# Mutating a minibinder against an Anaerolineae DUF1232 protein

The surface this binder covers is mostly helical, a stretch of small and hydrophobic side chains interspersed with charged ones. It belongs to a DUF1232 domain-containing protein from Anaerolineae.

Target sequence: MGSTETRDAEFYRKLRKTVKIWAGGEQSRANQYLDFILAGPDLFMLLSRLSRDERVSRENRAKLAGAAAYFISPLDLIPELLLGPPGLVDDIALSALVLHDVLESTDPAIVREHWEGSTDILELIRRILAVADVMVGGPIWRQLIAAARRFAPSS

Starting binder, 92 residues: QKEIKKKLAEALKKAVEVAIKNIPSGYGKKVADFGKLIAKFLSSDDKSLRKIGLLLFERAYRIAMKVISDEEAKKKLRKLQKEAIKYFKKLQ

In silico complex, binder last:
Amino acid sequence: MGSTETRDAEFYRKLRKTVKIWAGGEQSRANQYLDFILAGPDLFMLLSRLSRDERVSRENRAKLAGAAAYFISPLDLIPELLLGPPGLVDDIALSALVLHDVLESTDPAIVREHWEGSTDILELIRRILAVADVMVGGPIWRQLIAAARRFAPSS
Amino acid sequence: QKEIKKKLAEALKKAVEVAIKNIPSGYGKKVADFGKLIAKFLSSDDKSLRKIGLLLFERAYRIAMKVISDEEAKKKLRKLQKEAIKYFKKLQ
């Protein structure tokens, strides 16, 4: 296991513990994105695993690695300032955007192979993307989500 | 495009320098390393990677604005963040 792989596994363990503790608290029950936040650790691990799968194109692996880095960045920078699990909504939105993009050129079976969450990953991605524009906070974020939706087919 | 990428990189470098000077002691290396990651993504020819780089930069910016108390440093960071967004839009 490489140093990045070891670091990601350690982050996953910490994130899963943090989300589990938060889920047992009173404020978690009022959060309308509870189910998405509960999936956050598994989404991170999916990004990490796919970023190292050679069946995924080099360009897509870079996007996946970037989304994983986005996830880990608050802990790496200033851990005492983590906003807790509600702050994961941006990370979850980015994960769905990147996974959606990757799925345009990657066999869904490969994605499912790495997914360890309890829900169907393709359905989860769809549900997150349906609310991403109201779930995330920053104006840069809203511009990037709007651009991503303009590439999605509709009729 | 080469000149705009250079200006974006300079805005990022200046923002990292301001952050290192004003964030609590002991985080300088982590901030510098994260700045290098942002620079790698923002310098890419791939639009999607540049978008991820901007998101990484924006997250670092928001964290910095929460922890920095020096109002002049915050003014510098806000100006640099606006410059970075301006140059990013020109690359699109």
């Amino acid at each position: 296991m490489g140093s990045t792989e070891t670091r990601d596994a350690e982050f996953y363990r910490k994130l899963r513990k943090t989300v589990k503790i938060w889920a047992g608290g009173e404020q978690s029950r009022a959060n309308q994105y509870l189910d998405f936040i509960l999936a956050g650790p598994d989404l991170f691990m999916l990004l990490s695993r796919l970023s190292r799968d050679e069946r995924v194109s080099r360009e897509n692996r870079a996007k996946l690695a970037g989304a994983a880095a986005y996830f880990i960045s608050p802990l790496d920078l200033i851990p005492e300032l983590l906003l807790g699990p509600p702050g994961l909504v941006d990370d979850i939105a980015l994960s769905a955007l990147v996974l959606h993009d990757v799925l345009e050129s990657t066999d869904p079976a490969i994605v499912r192979e790495h997914w360890e969450g309890s829900t169907d990953i393709l359905e989860l991605i769809r549900r997150i993307l349906a609310v991403a524009d109201v779930m995330v906070g920053g104006p840069i974020w809203r511009q990037l989500i709007a651009a991503a939706r303009r590439f999605a087919p509709s009729s | 495009q080469k000149e705009i990428k250079k200006k974006l990189a300079e805005a990022l470098k200046k923002a990292v320098e301001v952050a290192i000077k004003n964030i609590p002691s002991g985080y300088g290396k982590k901030v510098a390393d994260f700045g290098k990651l942002i620079a790698k993504f923002l310098s890419s020819d791939d639009k999607s990677l540049r978008k991820i780089g901007l998101l990484l930069f924006e997250r670092a910016y928001r964290i910095a604005m929460k922890v920095i108390s020096d109002e002049e440093a915050k003014k510098k960071l806000r100006k640099l963040q606006k410059e970075a967004i301006k140059y990013f839009k020109k690359l699109q």

All structures here are computed, and every verdict on binding is a prediction drawn from the modeled interface, not a measurement. Mutations are always in the binder. Each design is compared with the parent sequence, the best one up to that point.

## Design 1: Ile52 to Val

What happens when this helix 3 side chain loses a carbon?

Result: Predicted affinity falls. Ile52 rests against target Lys63 and Gly66, whereas the valine design finds no reliable pose. Glycine has no side chain, so it may leave a hollow that valine is too short to fill.

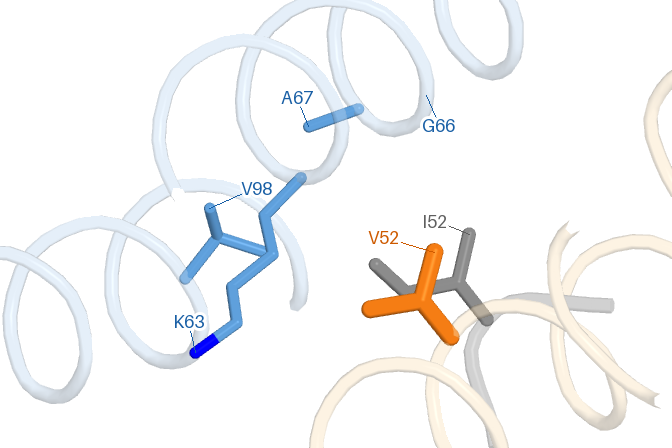
Ile52 to Val near target Lys63, Gly66 and Val98, with the old side chain gray, the new one orange and target residues blue. Throughout, dashed lines are the polar contacts of just the one model drawn; a bond that most other predictions lack is treated as absent in the text.

## Design 2: Leu56 to Phe, Arg62 to Tyr, Ile63 to Lys

How does helix 3 respond to two aromatic rings and a relocated positive charge?

Result: The combination is predicted to diminish binding sharply. In the parent sequence, Leu56 meets target Tyr70, Arg62 forms a salt bridge with target Asp90, and Ile63 touches target Ile78. Tyrosine cannot keep that bridge, but with no dependable model of the complex, no single mutation can be blamed.

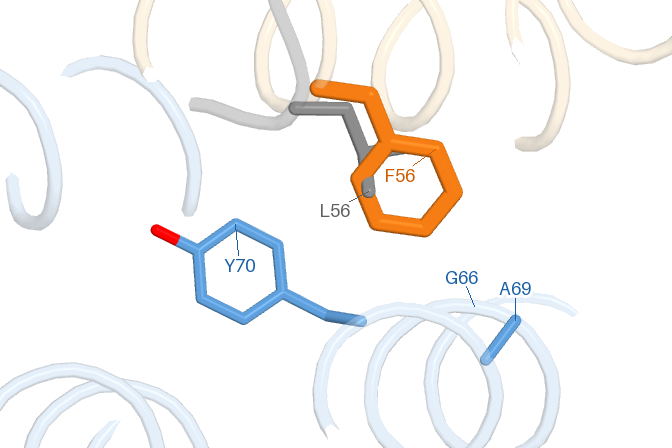
Leu56 to Phe, with target Gly66, Ala69 and Tyr70.

## Design 3: Ile52 to Phe

What does a larger hydrophobic side chain do here?

Result: Phenylalanine lowers predicted affinity. It keeps target Lys63 and Gly66 and also reaches target Leu94 and Val98. However, binder Ser48 and Leu49 lose target Lys63, and binder Lys51 loses target Leu144. The ring may wedge its neighbors away, outweighing the contacts gained.

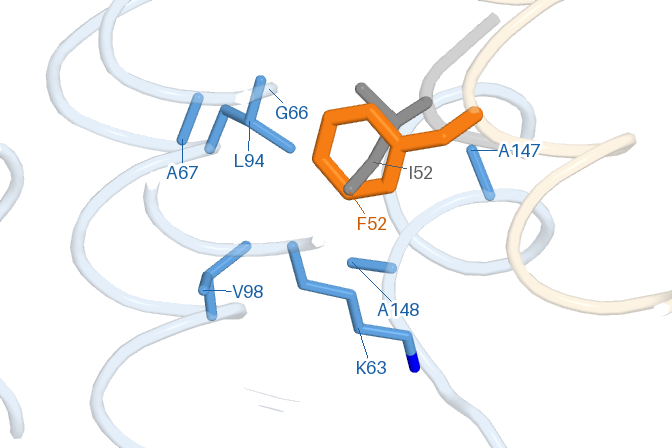
Ile52 to Phe among target Lys63, Gly66, Leu94 and Val98.

## Design 4: Phe34 to Leu, Ile52 to Phe, Leu55 to Met

What follows from exchanging hydrophobic residues on both helices 2 and 3?

Result: Predicted affinity drops steeply, and the binding pose becomes uncertain. Originally, Phe34 touches target Ser73 and Leu77, while Leu55 nestles among target Tyr70, Leu94, Trp141 and Leu144. Phe52 alone costs less, so the other mutations probably add to the loss.

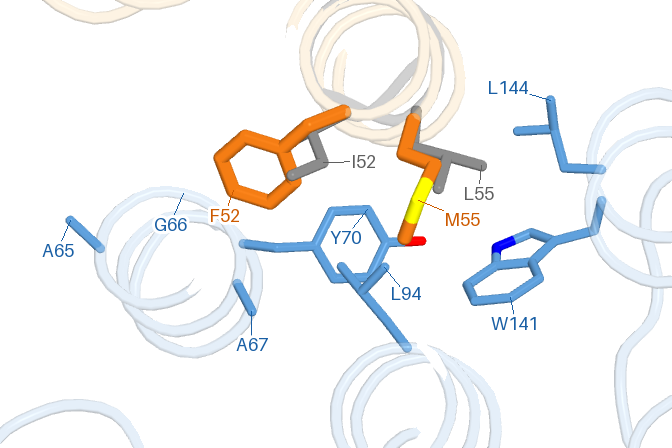
Leu55 to Met and Ile52 to Phe, overlaid on the earlier design's pose, near target Gly66, Tyr70, Trp141 and Leu144.

## Design 5: Phe34 to Gln

How does a polar amide compare with an aromatic ring on helix 2?

Result: Glutamine is predicted to boost binding. It keeps the contact with target Leu77 and gives up target Ser73, while binder Phe88 gains target Leu144. These contacts do not clearly explain the gain, though a flexible, polar side chain may suit this target loop. Gln34 joins the parent sequence.

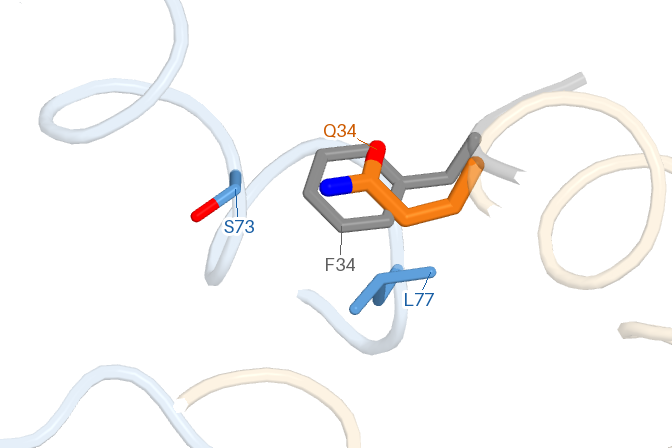
Phe34 to Gln beside target Ser73 and Leu77.

## Design 6: Ile52 to Gln

What does the same amide do on helix 3?

Result: Predicted affinity falls a long way. Isoleucine's fit against target Lys63 and Gly66 gives way to a complex that cannot be modeled with confidence. Burying an amide without hydrogen-bond partners is costly, which may be the problem here. Together with valine and phenylalanine, this suggests that both shape and hydrophobicity matter.

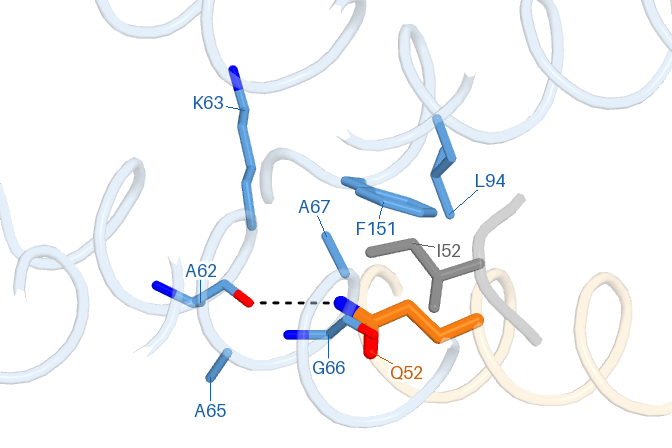
Ile52 to Gln near target Lys63, Gly66, Ala67 and Leu94.

## Design 7: Phe41 to Asn

What is the effect of a short polar residue at this helix 2 position?

Result: The mutation is predicted to diminish binding greatly. Phe41 lies against target Gly66, but asparagine holds no lasting contact and the binder shifts. Binder Val67, Ile85 and Phe88 lose target Ile78, Ile140 and Leu144, respectively. Asparagine may be too short to brace this side of the interface.

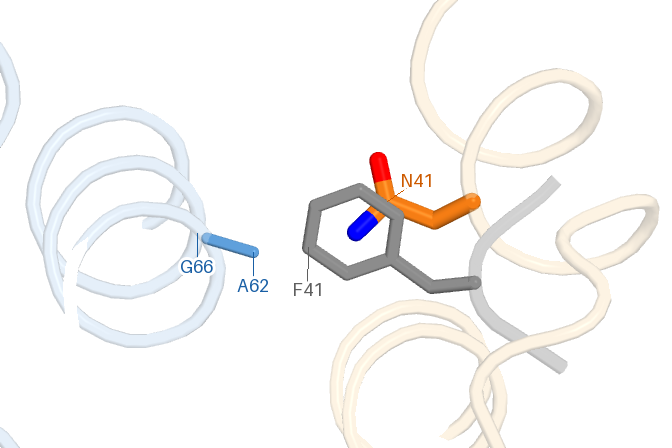
Phe41 to Asn opposite target Ala62 and Gly66.

## Design 8: Arg59 to Lys

Does it matter which positive residue sits here on helix 3?

Result: Predicted affinity rises. Like arginine, lysine packs against target Tyr70, hydrogen-bonds to its backbone and forms a salt bridge with target Asp91. It releases target Pro74, which binder Gln34 takes up in place of target Leu77. Binder Lys30 also pairs with target Asp76, and binder Phe41 reaches target Ala62. The slimmer side chain may let helix 2 settle better. Lys59 is carried forward.

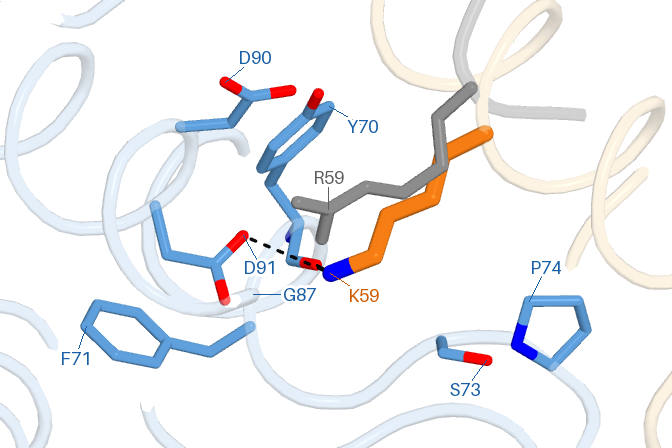
Arg59 to Lys, with target Tyr70, Pro74 and Asp91.

## Design 9: Asp46 to Lys, Leu49 to Met

What comes of reversing a loop charge while altering a nearby helix 3 residue?

Result: Predicted affinity falls heavily. Lys46 turns a like-charge encounter with target Glu59 into a salt bridge, but now lies near the positive target Lys63. Met49 keeps target Lys63 and loses target Ala62, while binder Ile52, Leu55 and Leu56 lose target Gly66, Tyr70 and Ala69, respectively. The new bridge apparently cannot make up for looser packing, whichever mutation causes it.

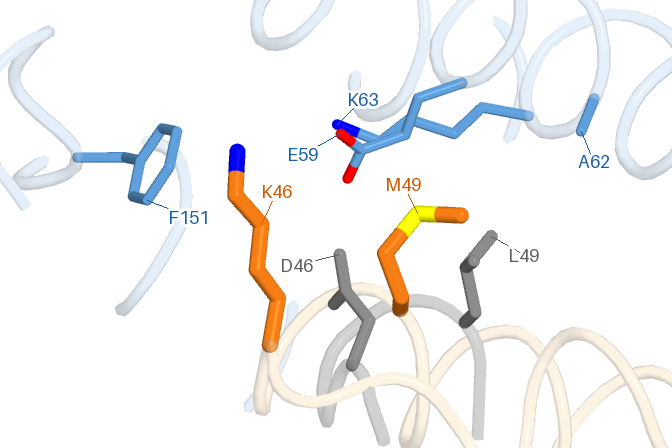
Leu49 to Met and Asp46 to Lys near target Glu59, Ala62 and Lys63.

## Design 10: Leu37 to Met

How does a longer, unbranched side chain fare on helix 2?

Result: Methionine is predicted to diminish binding. It packs against target Ala69, which leucine only grazes. Yet the bridge from binder Lys30 to target Asp76 disappears, binder Leu55 loses target Leu94, and binder Ile63 loses target Pro74. In this parent sequence, the local gain seems to unsettle other contacts.

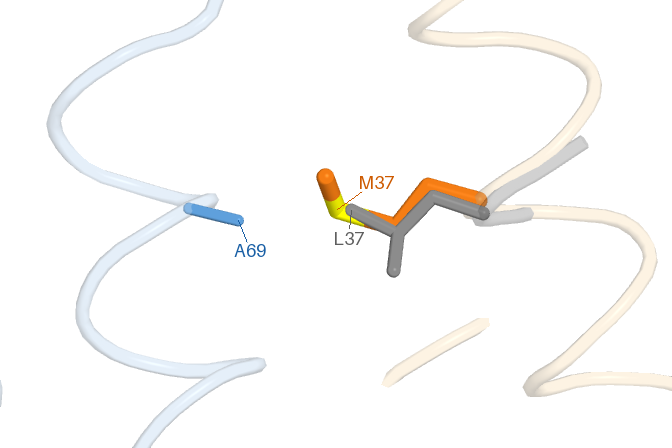
Leu37 to Met facing target Ala69.

## Design 11: Asp46 to Glu, Leu55 to Ile

What do two conservative mutations, in the loop and helix 3, do together?

Result: Predicted affinity plunges, and no trustworthy pose emerges. Glutamate keeps the negative charge that Asp46 holds near target Glu59. Leu55 fits among target Tyr70, Leu94, Ile140, Trp141 and Leu144, a cluster that isoleucine, branching closer to the backbone, may fit poorly. Neither mutation is tested alone.

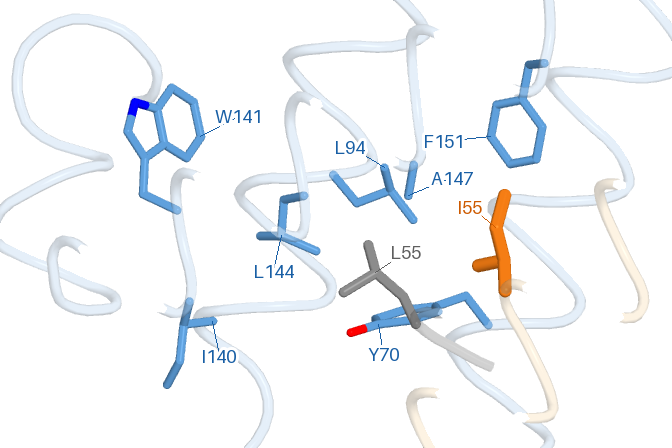
Leu55 to Ile among target Tyr70, Leu94, Ile140, Trp141 and Leu144.

## Design 12: Phe41 to His, Lys51 to Ile, Ile63 to Gln

What if two hydrophobic positions turn polar and a charged one turns hydrophobic?

Result: The trio is predicted to boost binding. On helix 2, His41 retains a ring but trades packing on target Ala62 and Gly66 for a hydrogen bond to the Ala62 backbone. On helix 3, Ile51 keeps target Leu144 and exchanges target Ile140 for Gln143. Gln63 hydrogen-bonds to target Ser73, where isoleucine leaned on target Pro74 and Leu75.

Each side chain plausibly suits its partner, although their contributions cannot be separated. All three enter the parent sequence.

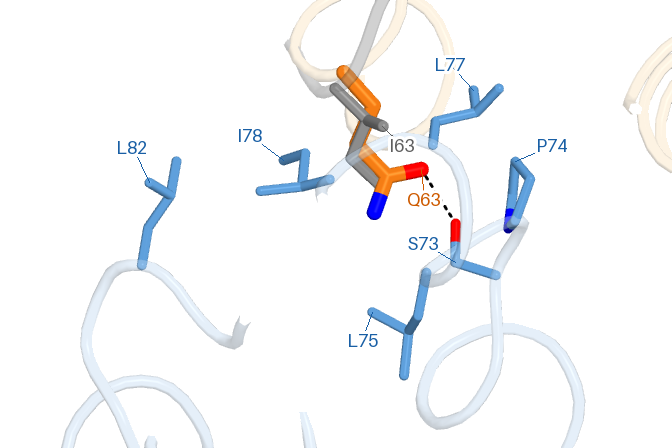
Ile63 to Gln beside target Ser73, Pro74 and Leu75.

## Design 13: Leu37 to Met, Ile52 to Val

How do these two mutations behave as a pair in the updated parent sequence?

Result: Predicted affinity goes down. Met37 again reaches target Ala69, while Val52 keeps target Gly66 but loses target Lys63. Other contacts reshuffle, with binder Ser48 gaining a hydrogen bond to target Asp101 and binder Ile51 losing target Gln143. Each mutation was unfavorable alone earlier, so either could contribute.

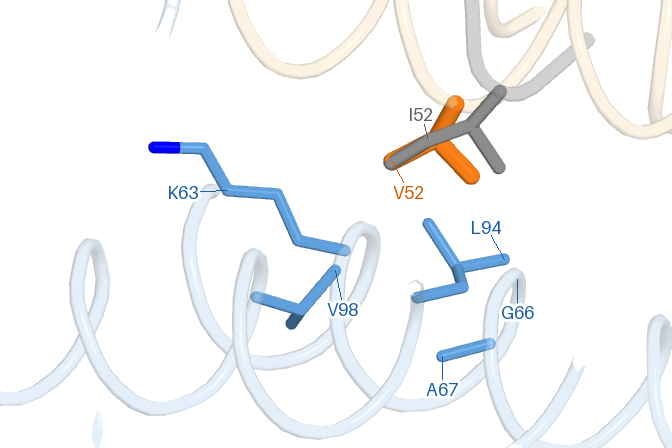
Ile52 to Val, with target Lys63, Gly66 and Val98.

## Design 14: Leu37 to Met, Ser48 to Thr

What happens when Met37 comes with an extra methyl group early in helix 3?

Result: Predicted affinity rises. Met37 now spans target Ala65 and Ala69, and Thr48 packs against target Lys63, which serine only brushes. Binder Ile52 gains target Val98, and binder Asp46 moves against target Glu59. Methionine's value may depend on its neighbors, or threonine may supply the gain, since Thr48 is never tried without it. Both are kept.

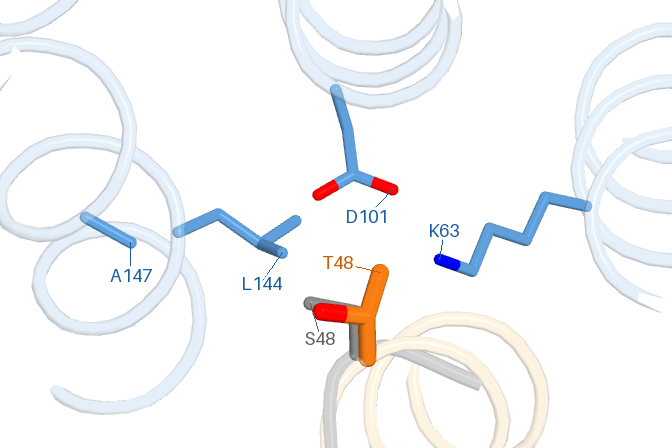
Ser48 to Thr near target Lys63, Asp101 and Ala147.

## Design 15: Thr48 to Arg

How does a long, positive side chain compare with threonine?

Result: Arginine is predicted to diminish binding. It forms salt bridges with target Asp101 and Glu104 and touches target Phe151. However, threonine's packing on target Lys63 is replaced by a like-charge approach, and binder Asp46 loses its packing on target Glu59. Repulsion and the cost of stripping water from charges may outweigh the bridges.

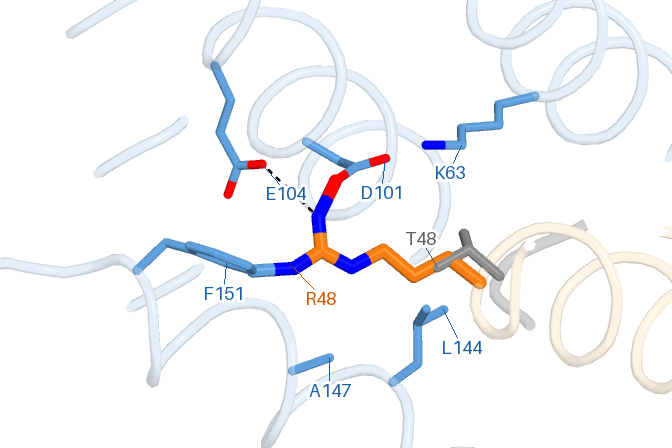
Thr48 to Arg among target Lys63, Asp101, Glu104 and Phe151.

## Design 16: Lys59 to Gln, Ala60 to Lys

What does moving a positive charge one position along helix 3 do?

Result: Predicted affinity falls sharply. Gln59 still touches target Tyr70 but loses the hydrogen bond to its backbone and the salt bridge with target Asp91. Both new residues hydrogen-bond to target Ser73, which Ala60 scarcely reaches, while binder Met37 and His41 lose their contacts. The charge probably needs to stay at position 59, though Lys60 may share the responsibility.

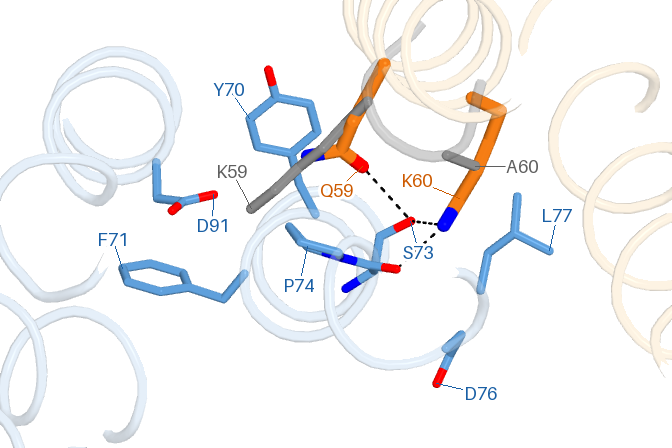
Lys59 to Gln and Ala60 to Lys around target Tyr70, Ser73 and Asp91.

## The resulting binder

Design 14 is the best overall, with a confidently modeled interface and predicted affinity far above the starting binder's. It carries Gln34, Met37, His41, Thr48, Ile51, Lys59 and Gln63.

Final sequence: QKEIKKKLAEALKKAVEVAIKNIPSGYGKKVADQGKMIAKHLSSDDKTLRIIGLLLFEKAYRQAMKVISDEEAKKKLRKLQKEAIKYFKKLQ

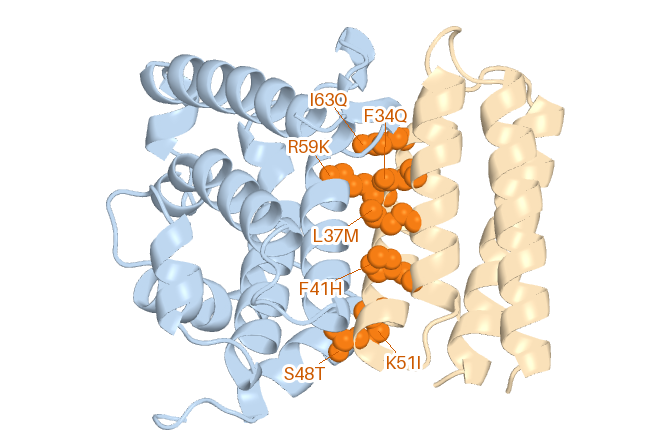
The final complex, with the target pale blue, the binder pale orange and side chains that differ from the start as orange spheres.

## What this target wants from a binder

The predictions favor a closely fitted hydrophobic face on helix 3. Binder position 52, over target Lys63, Gly66 and Val98, prefers isoleucine to the smaller, larger and polar alternatives tried. The best design also keeps Leu49, Leu55 and Leu56 against target Ala62, Tyr70 and Trp141, although these leucines are only mutated in combinations. Binder Tyr27 and Val67, never mutated, cover target Ile78.

At binder position 59, the models favor lysine, which links the target's Tyr70 backbone and Asp91. Glutamine at binder position 34 suits the region around target Pro74, and compact threonine at 48 does better than arginine beside target Lys63. As parts of combinations, the predictions also support binder His41 and Gln63 for hydrogen bonds, and Met37 and Ile51 for packing.

They argue against reshaping Ile52, shortening position 41 to asparagine, moving the charge off position 59, and adding salt bridges that bring a positive side chain close to target Lys63.